Nanobody replacements against 4-carboxymuconolactone decarboxylase

The target is 4-carboxymuconolactone decarboxylase from Bacteroidota, and the binder is a nanobody.

Target sequence: MKETFGEQIDEMRKNAPDDQKHIQDYLASNCFGDYYTRNGLDMKTRELLTYSMLISMGGTDSQVRGHIQGNLNVGNNRETLIGITTQLLPYIGYPRTLNALACLNEVLPEK

Starting nanobody sequence: DVQLQASGGGSVQAGGSLRLSCVASQNILSFFSMGWYRQVPGSQRERVALINKEELFYAGSVEGRFTISRDNAKNSIYLQMNNLKPEDSAVYYCRAVSYNSYWGQGTQVTVSS

In silico complex, binder last:
Amino acid sequence: MKETFGEQIDEMRKNAPDDQKHIQDYLASNCFGDYYTRNGLDMKTRELLTYSMLISMGGTDSQVRGHIQGNLNVGNNRETLIGITTQLLPYIGYPRTLNALACLNEVLPEK
Amino acid sequence: DVQLQASGGGSVQAGGSLRLSCVASQNILSFFSMGWYRQVPGSQRERVALINKEELFYAGSVEGRFTISRDNAKNSIYLQMNNLKPEDSAVYYCRAVSYNSYWGQGTQVTVSS
């Protein structure tokens, strides 16, 4: 996960209140450690899937921005993320789609 | 906690050049979208240039005149500003954005006619 997210995960844990640090530990060891290292999907596909789920949930802007960066770090690009976002539009609606595009333009704007 | 420190502003005549620097307190350049923004009083900050991995962005008003670059060994990004115009006068801010977003303190650029 350091290759994809650098020190952001460590900083999230450092800044968490003491009674919430176990959630950050679960995130680091379980979500990023166990699930992201399983066989069957490469990192490019896992990051695309995670982006797709996060933009569909709502209320996830910091995670959406982080995974836009994660997608770029593993070799995906803006064109692919636009395509995924467009494909989801009929299912998630305009508010979530426009929000996803705003996050994308903040992290990885059109040239 | 990530801190960004911008420097290199100053006063120049139109047509001149300046180079801005922004130093990060931690090794973040490869994992964040790094950029330069500028603001004149009474307006919102506008994105001027951005570097993210190999991807570069420039606002249309500065394309061909400004160049963003980075030096990962020094935890720094730079903005080389050539052929400066009076409308480039502003406070310039560096920014790092990913999960978290961090802003540097501004550095004033003033371009005289």

Every structure and every change in binding described here comes from a structure prediction model's own judgment of the interface; nothing has been measured in the lab. Numbering is sequential along each chain.

1. The first mutant carries Phe31Leu and Ser33Asn in CDR1 and Asn52Tyr in CDR2. The predicted effect is strongly negative, and the baseline stays as it is. In the starting design, the binder's Phe31 packs against the target's Glu3, Phe5 and Gly6. Ser33 hydrogen-bonds through its backbone to target Gln69 and through its side chain to the backbone of target Val107. Asn52 reaches the same two residues with its side chain and also lies against target Leu72. With the three replacements, the model no longer places the nanobody with any confidence, so there are no new contacts to compare. One likely factor is that leucine lacks the aromatic ring that phenylalanine sets against target Phe5, but the three changes cannot be separated.

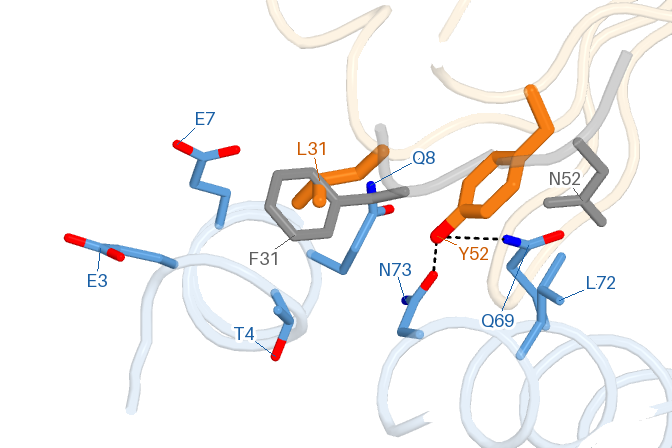
Close-up of Phe31Leu and Asn52Tyr, with the old side chains in gray, the new ones in orange and target residues including Glu3, Gln8, Gln69 and Leu72 in blue. Dashes in these pictures mark polar contacts in a single prediction; a bond that most other predictions lack is treated as absent in the text.

2. Gln26His and Phe31Gln, both in CDR1, are combined with Asn52Gln in CDR2. This mutant underperforms the baseline in silico by a wide margin and is dropped. Binder Gln26 only grazes target Glu7 and Glu11 to begin with, whereas Phe31 and Asn52 make the fuller contacts described above. Again the model gives no reliable placement. Glutamine at 31 is polar and has no ring, which probably makes it a poor stand-in for phenylalanine beside target Phe5. Asn52Gln keeps the amide group and adds length, and nothing here shows how much that matters.

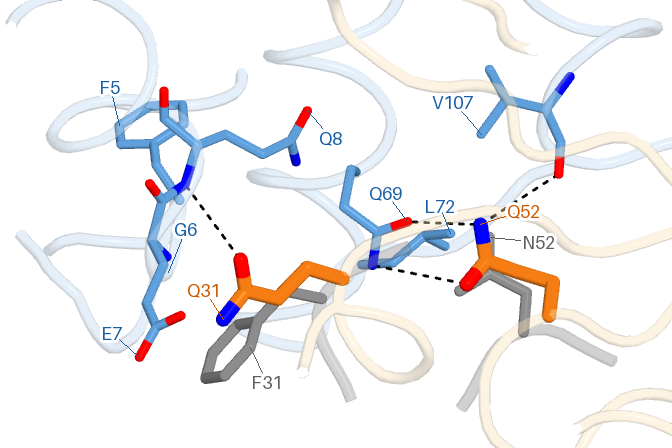
Close-up of Phe31Gln and Asn52Gln, with target residues including Phe5, Gly6, Gln69, Leu72 and Val107.

3. Here Phe31Ile in CDR1 joins two CDR3 replacements, Val97Ser and Tyr99Asp. Predicted binding is far weaker, and the baseline is unchanged. Binder Val97 rests on target Glu106. Tyr99 packs against target Phe5, Gln63 and Gly66, its side chain hydrogen-bonds to target His67, and its backbone bonds to target Gln8 and Arg65. The mutant's placement is too uncertain to say which of these contacts survive. Aspartate is small and charged, so it cannot replace the tyrosine ring's packing, which may explain part of the loss. The other two replacements could contribute as well.

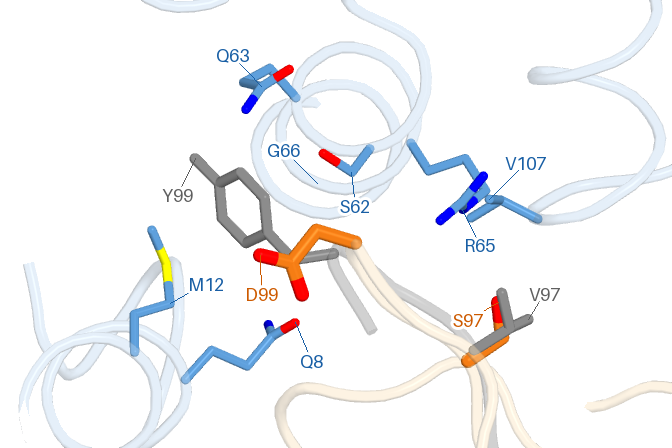
Close-up of Tyr99Asp and Val97Ser, laid onto the earlier design's pose, with target residues including Gln8, Gln63, Arg65, Gly66 and Val107.

4. Tyr99Trp in CDR3 is tested alone. It is predicted to boost binding, and this mutant becomes the baseline. Trp99 packs against target Gln8, Ser62 and Gly66, where Tyr99 had packed against Phe5, Gln63 and Gly66. Its backbone bonds now go to target Ser62 and Arg65, and the side-chain bond to His67 is gone. Nearby, binder Ser98 loses its hydrogen bond to target Gln8, while Phe31 gains packing on Thr4. The contacts are exchanged more than added, so they do not fully explain the gain; tryptophan's larger aromatic surface is a plausible reason.

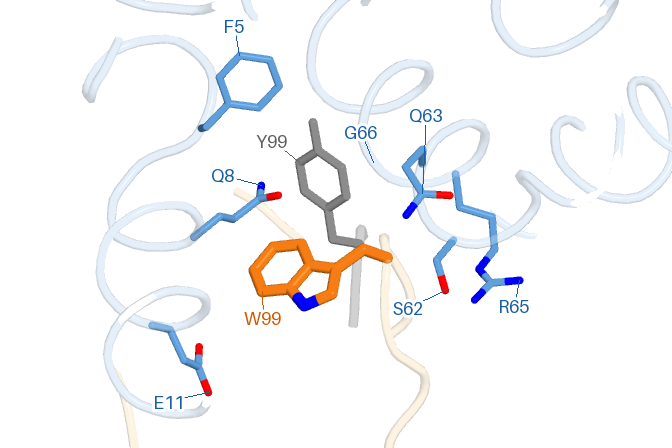
Close-up of Tyr99Trp, with target residues including Phe5, Gln8, Ser62, Gln63, Arg65 and Gly66.

5. Phe32Pro and Ser33Thr in CDR1 are paired with Ser98Thr in CDR3. The mutant is predicted to diminish binding, so the Trp99 design remains the baseline. Pro32 actually packs against target Gln8 and Gln69, where Phe32 had only brushed Gln69. Thr33 keeps both the bond to the backbone of Val107 and the packing on that residue. Thr98, however, loses the backbone hydrogen bond to target Arg65 that Ser98 made, and the neighboring Phe31 lets go of Thr4, Phe5 and Gly6. Some contacts appear in CDR2, including one from binder Lys53 to target Asn73. The loss of Phe31's aromatic packing may outweigh them, though no single replacement can be blamed.

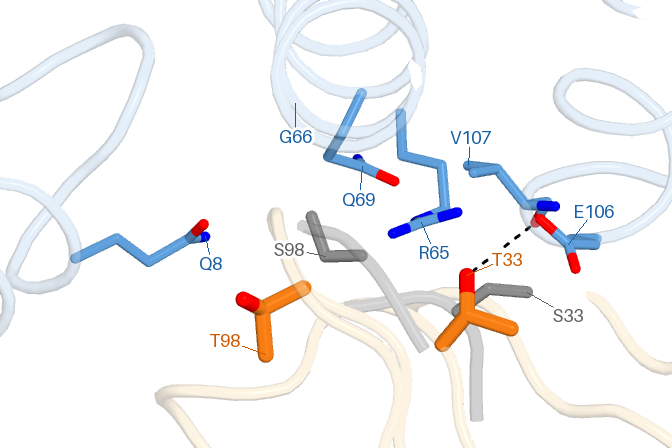
Close-up of Ser33Thr and Ser98Thr, with target residues including Gln8, Arg65, Gln69, Glu106 and Val107.

6. This mutant brings together Phe31Tyr in CDR1 and Leu50Phe and Asn52Ser in CDR2. In silico it underperforms the baseline and is not carried forward. Tyr31 still packs against target Thr4 and Phe5 but no longer against Gly6. Phe50 rests on Pro109, just as Leu50 did. Ser52 keeps the bond to the backbone of Val107 and touches Leu108, yet it gives up the hydrogen bond to Gln69 and the packing on Leu72. Binder Ser33 makes new bonds to Gln69. Serine's shorter reach may explain what is lost at position 52, but its share of the overall result is unknown.

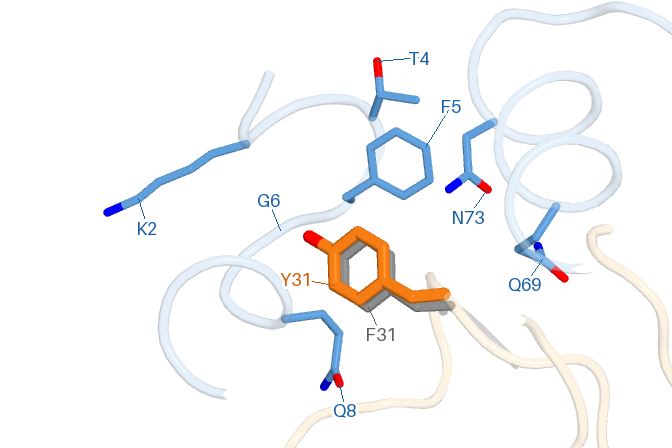
Close-up of Phe31Tyr, with target residues including Thr4, Phe5, Gly6, Gln8 and Gln69.

7. Ser30Thr in CDR1, Leu56Gly in CDR2 and Val97Ile in CDR3 are made together. Predicted binding is weaker, and the baseline holds. Residues 30 and 56 have only slight contact with the target before the change, and Gly56 has none that lasts. Ile97 packs against target Glu106, which is more than Val97 managed in this baseline. The clearer losses are indirect: binder Asn52 drops its hydrogen bonds to Gln69 and to the backbone of Val107, and Glu55 leaves Leu108. Trp99 meanwhile gains Met12 and Gln63. The lost polar contacts fit the weaker prediction, but the contacts do not show which replacement causes them.

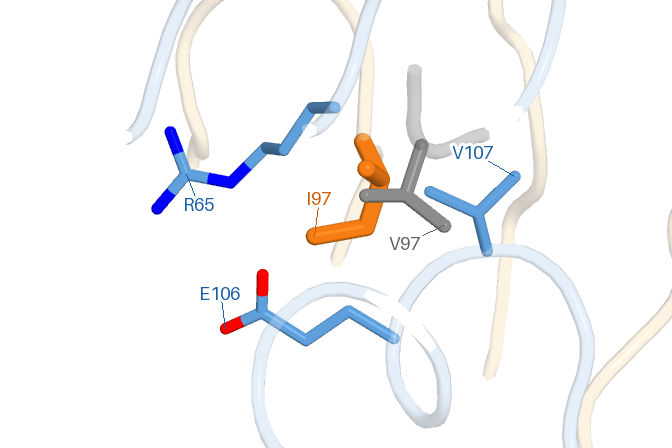
Close-up of Val97Ile, with target residues Arg65, Glu106 and Val107.

8. Trp99Thr is a single replacement in CDR3. The predicted effect is negative, and Trp99 stays in the baseline. Thr99 still touches target Ser62 and keeps its backbone bond to Arg65, but it loses the packing on Gln8 and Gly66 and the backbone bond to Ser62. Binder Ser98 regains a hydrogen bond to Gln8, evidently without making up the difference. Because nothing else changes, the drop can be assigned to this position. Threonine is small and has no ring, which probably leaves this part of the target less well covered.

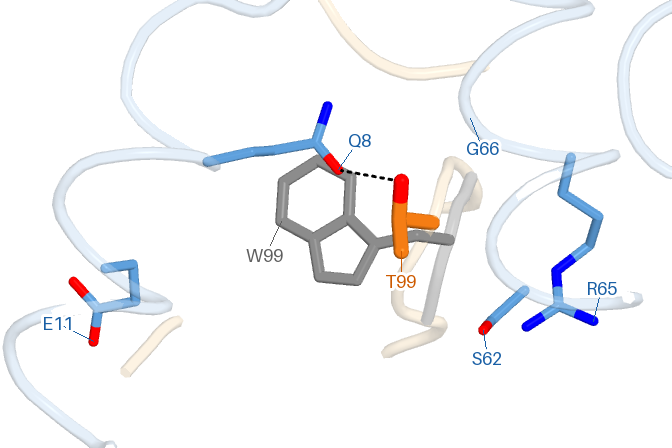
Close-up of Trp99Thr, with target residues including Gln8, Ser62, Arg65 and Gly66.

9. Leu29Ser and Ser33Ala, both in CDR1, are introduced with Phe57Tyr in CDR2. This mutant outperforms the baseline in silico and takes its place. Residue 29 has no lasting contact with the target before or after. Ala33 gives up the serine's hydrogen bond to the backbone of Val107 and only skims Glu106 and Val107. Tyr57 keeps the packing on target Pro109 and Lys111 and adds Glu110. In CDR1, Phe31 moves off Thr4, Phe5 and Gly6, while Phe32 gains Arg65, Gly66 and Gln69. Tyrosine keeps the aromatic ring and adds a polar group, which may suit this mixed patch, but the gain belongs to the three replacements jointly.

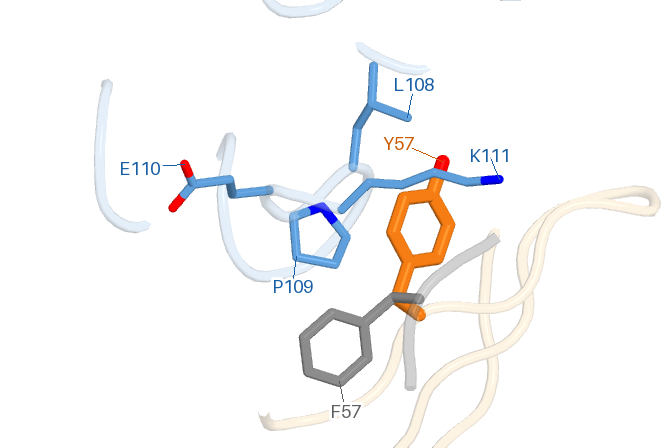
Close-up of Phe57Tyr, with target residues Leu108, Pro109, Glu110 and Lys111.

10. The next mutant returns position 33 to serine with Ala33Ser and adds Lys53Gly in CDR2 and Trp99Pro in CDR3. It is predicted to diminish binding, so the baseline does not move. Ser33 now bonds to the backbone of target Glu106. Gly53 has no side chain to replace lysine's packing on Leu72 and its hydrogen bond to Asn73. Pro99 retains the backbone bonds to Ser62 and Arg65 and touches Ser62, but loses Phe5, Gln63 and Gly66. The missing aromatic surface at 99 is a likely contributor, alongside the lost lysine contacts.

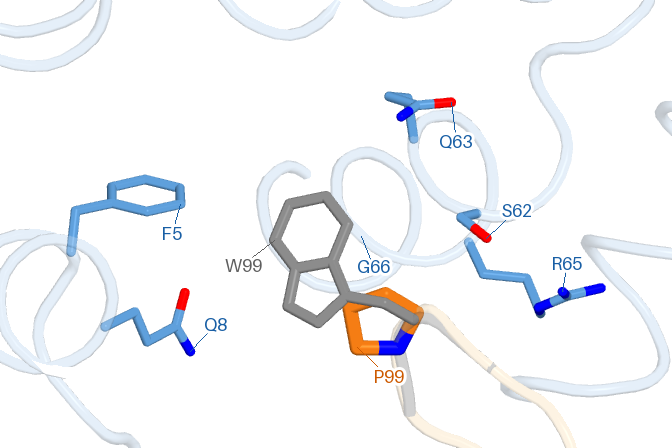
Close-up of Trp99Pro, with target residues including Phe5, Ser62, Gln63, Arg65 and Gly66.

11. Ser30Arg and Phe32Tyr in CDR1 accompany Trp99Val in CDR3. Predicted binding is again weaker than the baseline's, and none of the three is kept. Arg30 finds no lasting partner on the target. Tyr32 holds most of phenylalanine's packing, on Arg65, Gly66, Gln69 and Val107, but loses Gln8. Val99 keeps both backbone bonds, to Ser62 and Arg65, yet its side chain packs only against Ser62. Farther off, binder Arg47 loses its bond to the backbone of Asn105, and Asn100 loses its bond to Ser62. Valine is greasy but small and ringless, which may be part of the problem at 99.

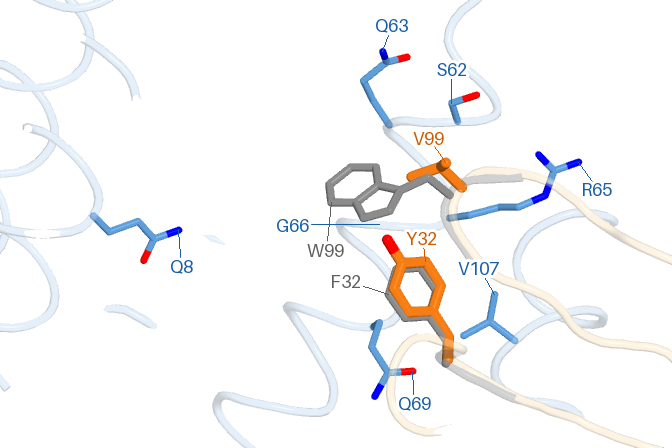
Close-up of Trp99Val and Phe32Tyr, with target residues including Gln8, Ser62, Arg65, Gly66, Gln69 and Val107.

12. Trp99Tyr, in CDR3, is made alone. The prediction hardly shifts in either direction, and the baseline keeps tryptophan. Tyr99 holds the same backbone bonds to target Ser62 and Arg65 and still packs against Ser62 and Gly66, though it no longer reaches Phe5 or Gln63. That an aromatic side chain remains may be why so little changes. In this background the two rings look close to interchangeable, despite tryptophan's earlier advantage over tyrosine.

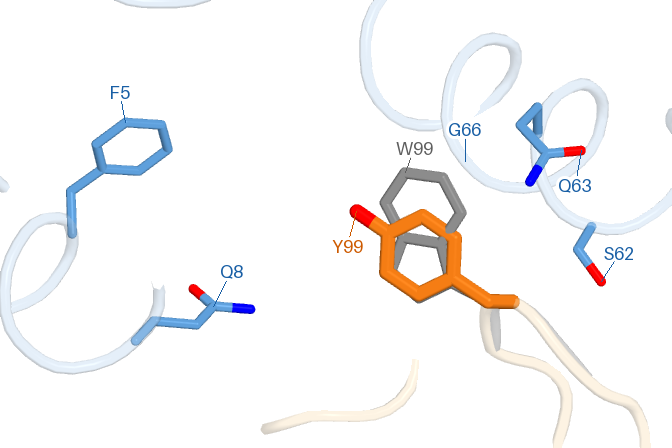
Close-up of Trp99Tyr, with target residues Phe5, Gln8, Ser62, Gln63 and Gly66.

13. Asn52Arg in CDR2 is combined with Asn100Asp and Ser101Thr in CDR3. Together they are predicted to boost binding, and the mutant becomes the baseline. Arg52 keeps both of asparagine's hydrogen bonds, to target Gln69 and to the backbone of Val107, and adds packing on Leu108. Asp100 preserves the bond to Ser62. Thr101 packs against Arg65, which Ser101 had only grazed. Binder Val97 also picks up Val107, whereas Lys53 loses Leu72 and Asn73. Arginine's longer side chain can reach more surface while staying polar, a reasonable partial explanation, but the three replacements share the credit.

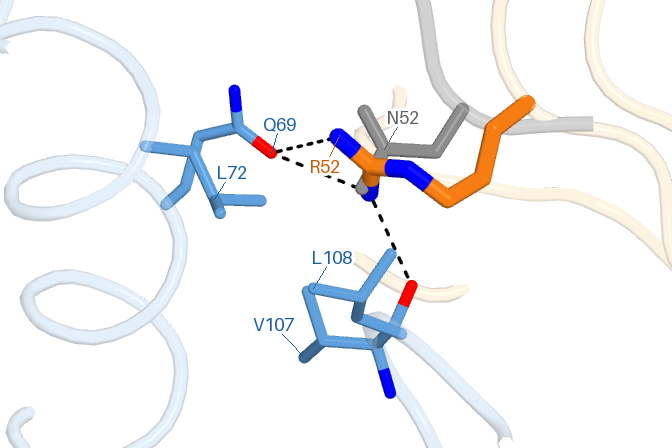
Close-up of Asn52Arg, with target residues Gln69, Leu72, Val107 and Leu108.

14. Phe31Met and Met34Leu in CDR1 are tested with Leu56Ala in CDR2. Predicted binding is essentially level with the baseline, which is retained. In this design, residues 31 and 34 have no lasting contact with the target before or after replacement, and residue 56 makes only light contact with Lys111 in both versions. The one exchange is indirect: Ala33 gains packing on target Val107 while Val97 loses it. With so little touching the target at these three positions, a flat result is unsurprising.

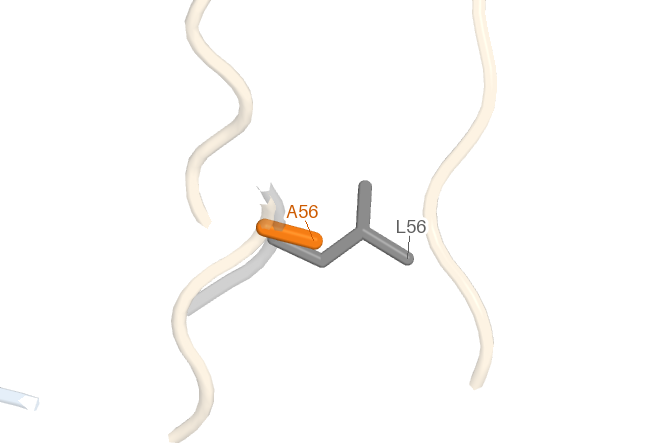
Close-up of Leu56Ala, where no target residue is close enough to be drawn.

15. Leu50Ser in CDR2 is joined by Val97Thr and Trp99Tyr in CDR3. The predicted effect is severely negative, and the baseline stays. Before the change, binder Leu50 packs against target Pro109, Val97 against Glu106 and Val107, and Trp99 against Phe5, Gln8, Gln63 and Gly66. The mutant has no trustworthy placement. Trp99Tyr alone made little difference in an earlier background, so suspicion falls more on the other two replacements or on the combination. Both swap a greasy side chain for a more polar one, which may weaken packing.

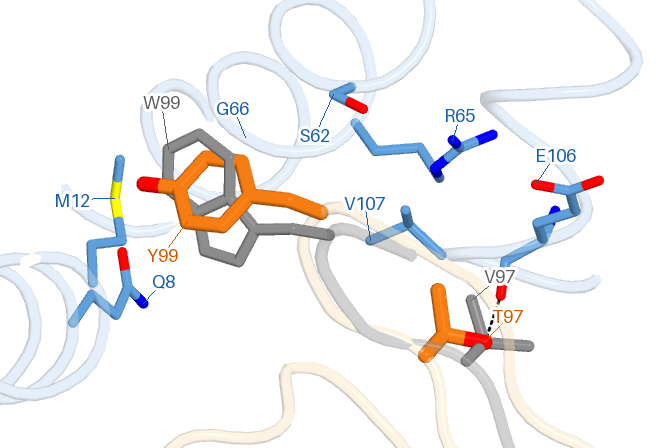
Close-up of Trp99Tyr and Val97Thr, with target residues including Gln8, Ser62, Gly66, Glu106 and Val107.

16. This mutant has Phe32Leu in CDR1 and Val97Arg and Asp100Leu in CDR3. It falls far below the baseline in silico and is discarded. Binder Phe32 packs against target Gln8, Arg65, Gly66, Gln69 and Val107, Val97 against Glu106 and Val107, and Asp100 hydrogen-bonds to Ser62. The model cannot settle the mutant on the target, so the fate of each contact is unknown. Leucine's side chain cannot form the hydrogen bond that aspartate gives to Ser62, one likely cost among several.

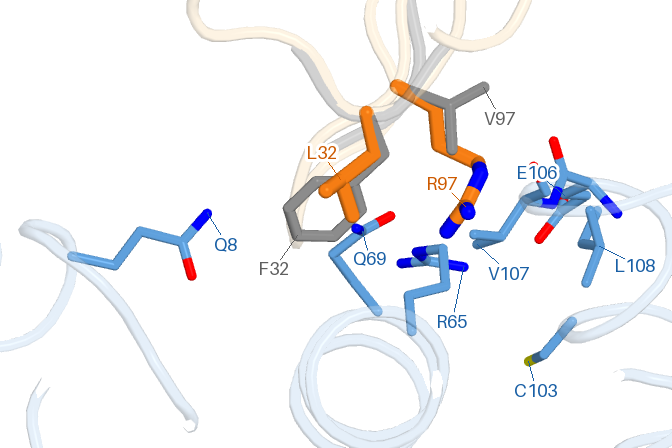
Close-up of Phe32Leu and Val97Arg, laid onto the earlier design's pose, with target residues including Gln8, Arg65, Gln69, Glu106 and Val107.

17. Leu50Ser in CDR2 is made with Arg95Ser and Thr101Glu in CDR3. Predicted binding is much weaker, and the baseline stands. Binder Arg95 forms a salt bridge with target Glu106, Leu50 packs against Pro109, and Thr101 packs against Arg65. No dependable placement emerges for the mutant. Serine carries no charge and cannot keep the salt bridge, which probably hurts. Glutamate at 101 might have been expected to attract Arg65, but any such benefit does not rescue the combination.

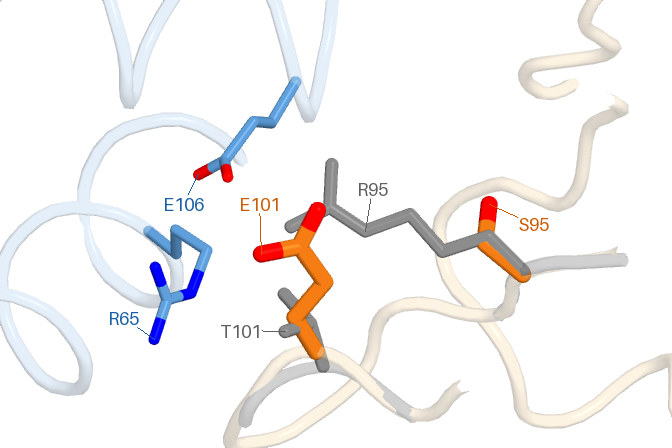
Close-up of Thr101Glu and Arg95Ser, laid onto the earlier design's pose, with target residues Arg65 and Glu106.

The best design overall is the mutant from paragraph 13. It carries Leu29Ser, Ser33Ala, Asn52Arg, Phe57Tyr, Tyr99Trp, Asn100Asp and Ser101Thr, and its predicted binding is far stronger than that of the starting nanobody.

Final nanobody sequence: DVQLQASGGGSVQAGGSLRLSCVASQNISSFFAMGWYRQVPGSQRERVALIRKEELYYAGSVEGRFTISRDNAKNSIYLQMNNLKPEDSAVYYCRAVSWDTYWGQGTQVTVSS

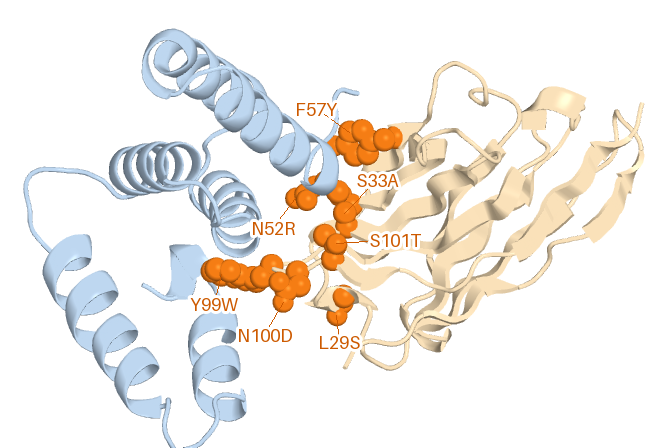
The whole final complex, with the target in pale blue, the binder in pale orange and the side chains that differ from the start as orange spheres.

What this target wants from a binder

The predictions favor a large aromatic residue at binder position 99, facing target Phe5, Gln8, Gln63 and Gly66. Tryptophan is the choice kept, and tyrosine comes close in one background. Threonine alone is worse, and valine, proline and aspartate all appear in losing combinations.

Around it, the favored pattern is phenylalanine at 32, valine at 97, a side chain that can hydrogen-bond to Ser62 at 100, and threonine against Arg65 at 101. Arg95 is worth keeping for its salt bridge with Glu106. These preferences rest on combined replacements, so they are guides, not proofs.

In CDR2, the predictions favor arginine at 52, bonded to Gln69 and the backbone of Val107, with leucine at 50 and tyrosine at 57 near Pro109. Serine at 50 appears in two severe losses, always with other changes. At 52, the ability to hydrogen-bond is not enough by itself: serine and glutamine both sit in losing mutants.

Position 33 tolerates alanine within a winning combination, so its side-chain hydrogen bond seems dispensable there. Position 31 depends on the pose: its replacements accompany losses while it touches the target, but methionine is harmless, alongside two other changes, once it does not. The main things to avoid are losing the ring at 99 and making several changes at once among the residues that touch the target.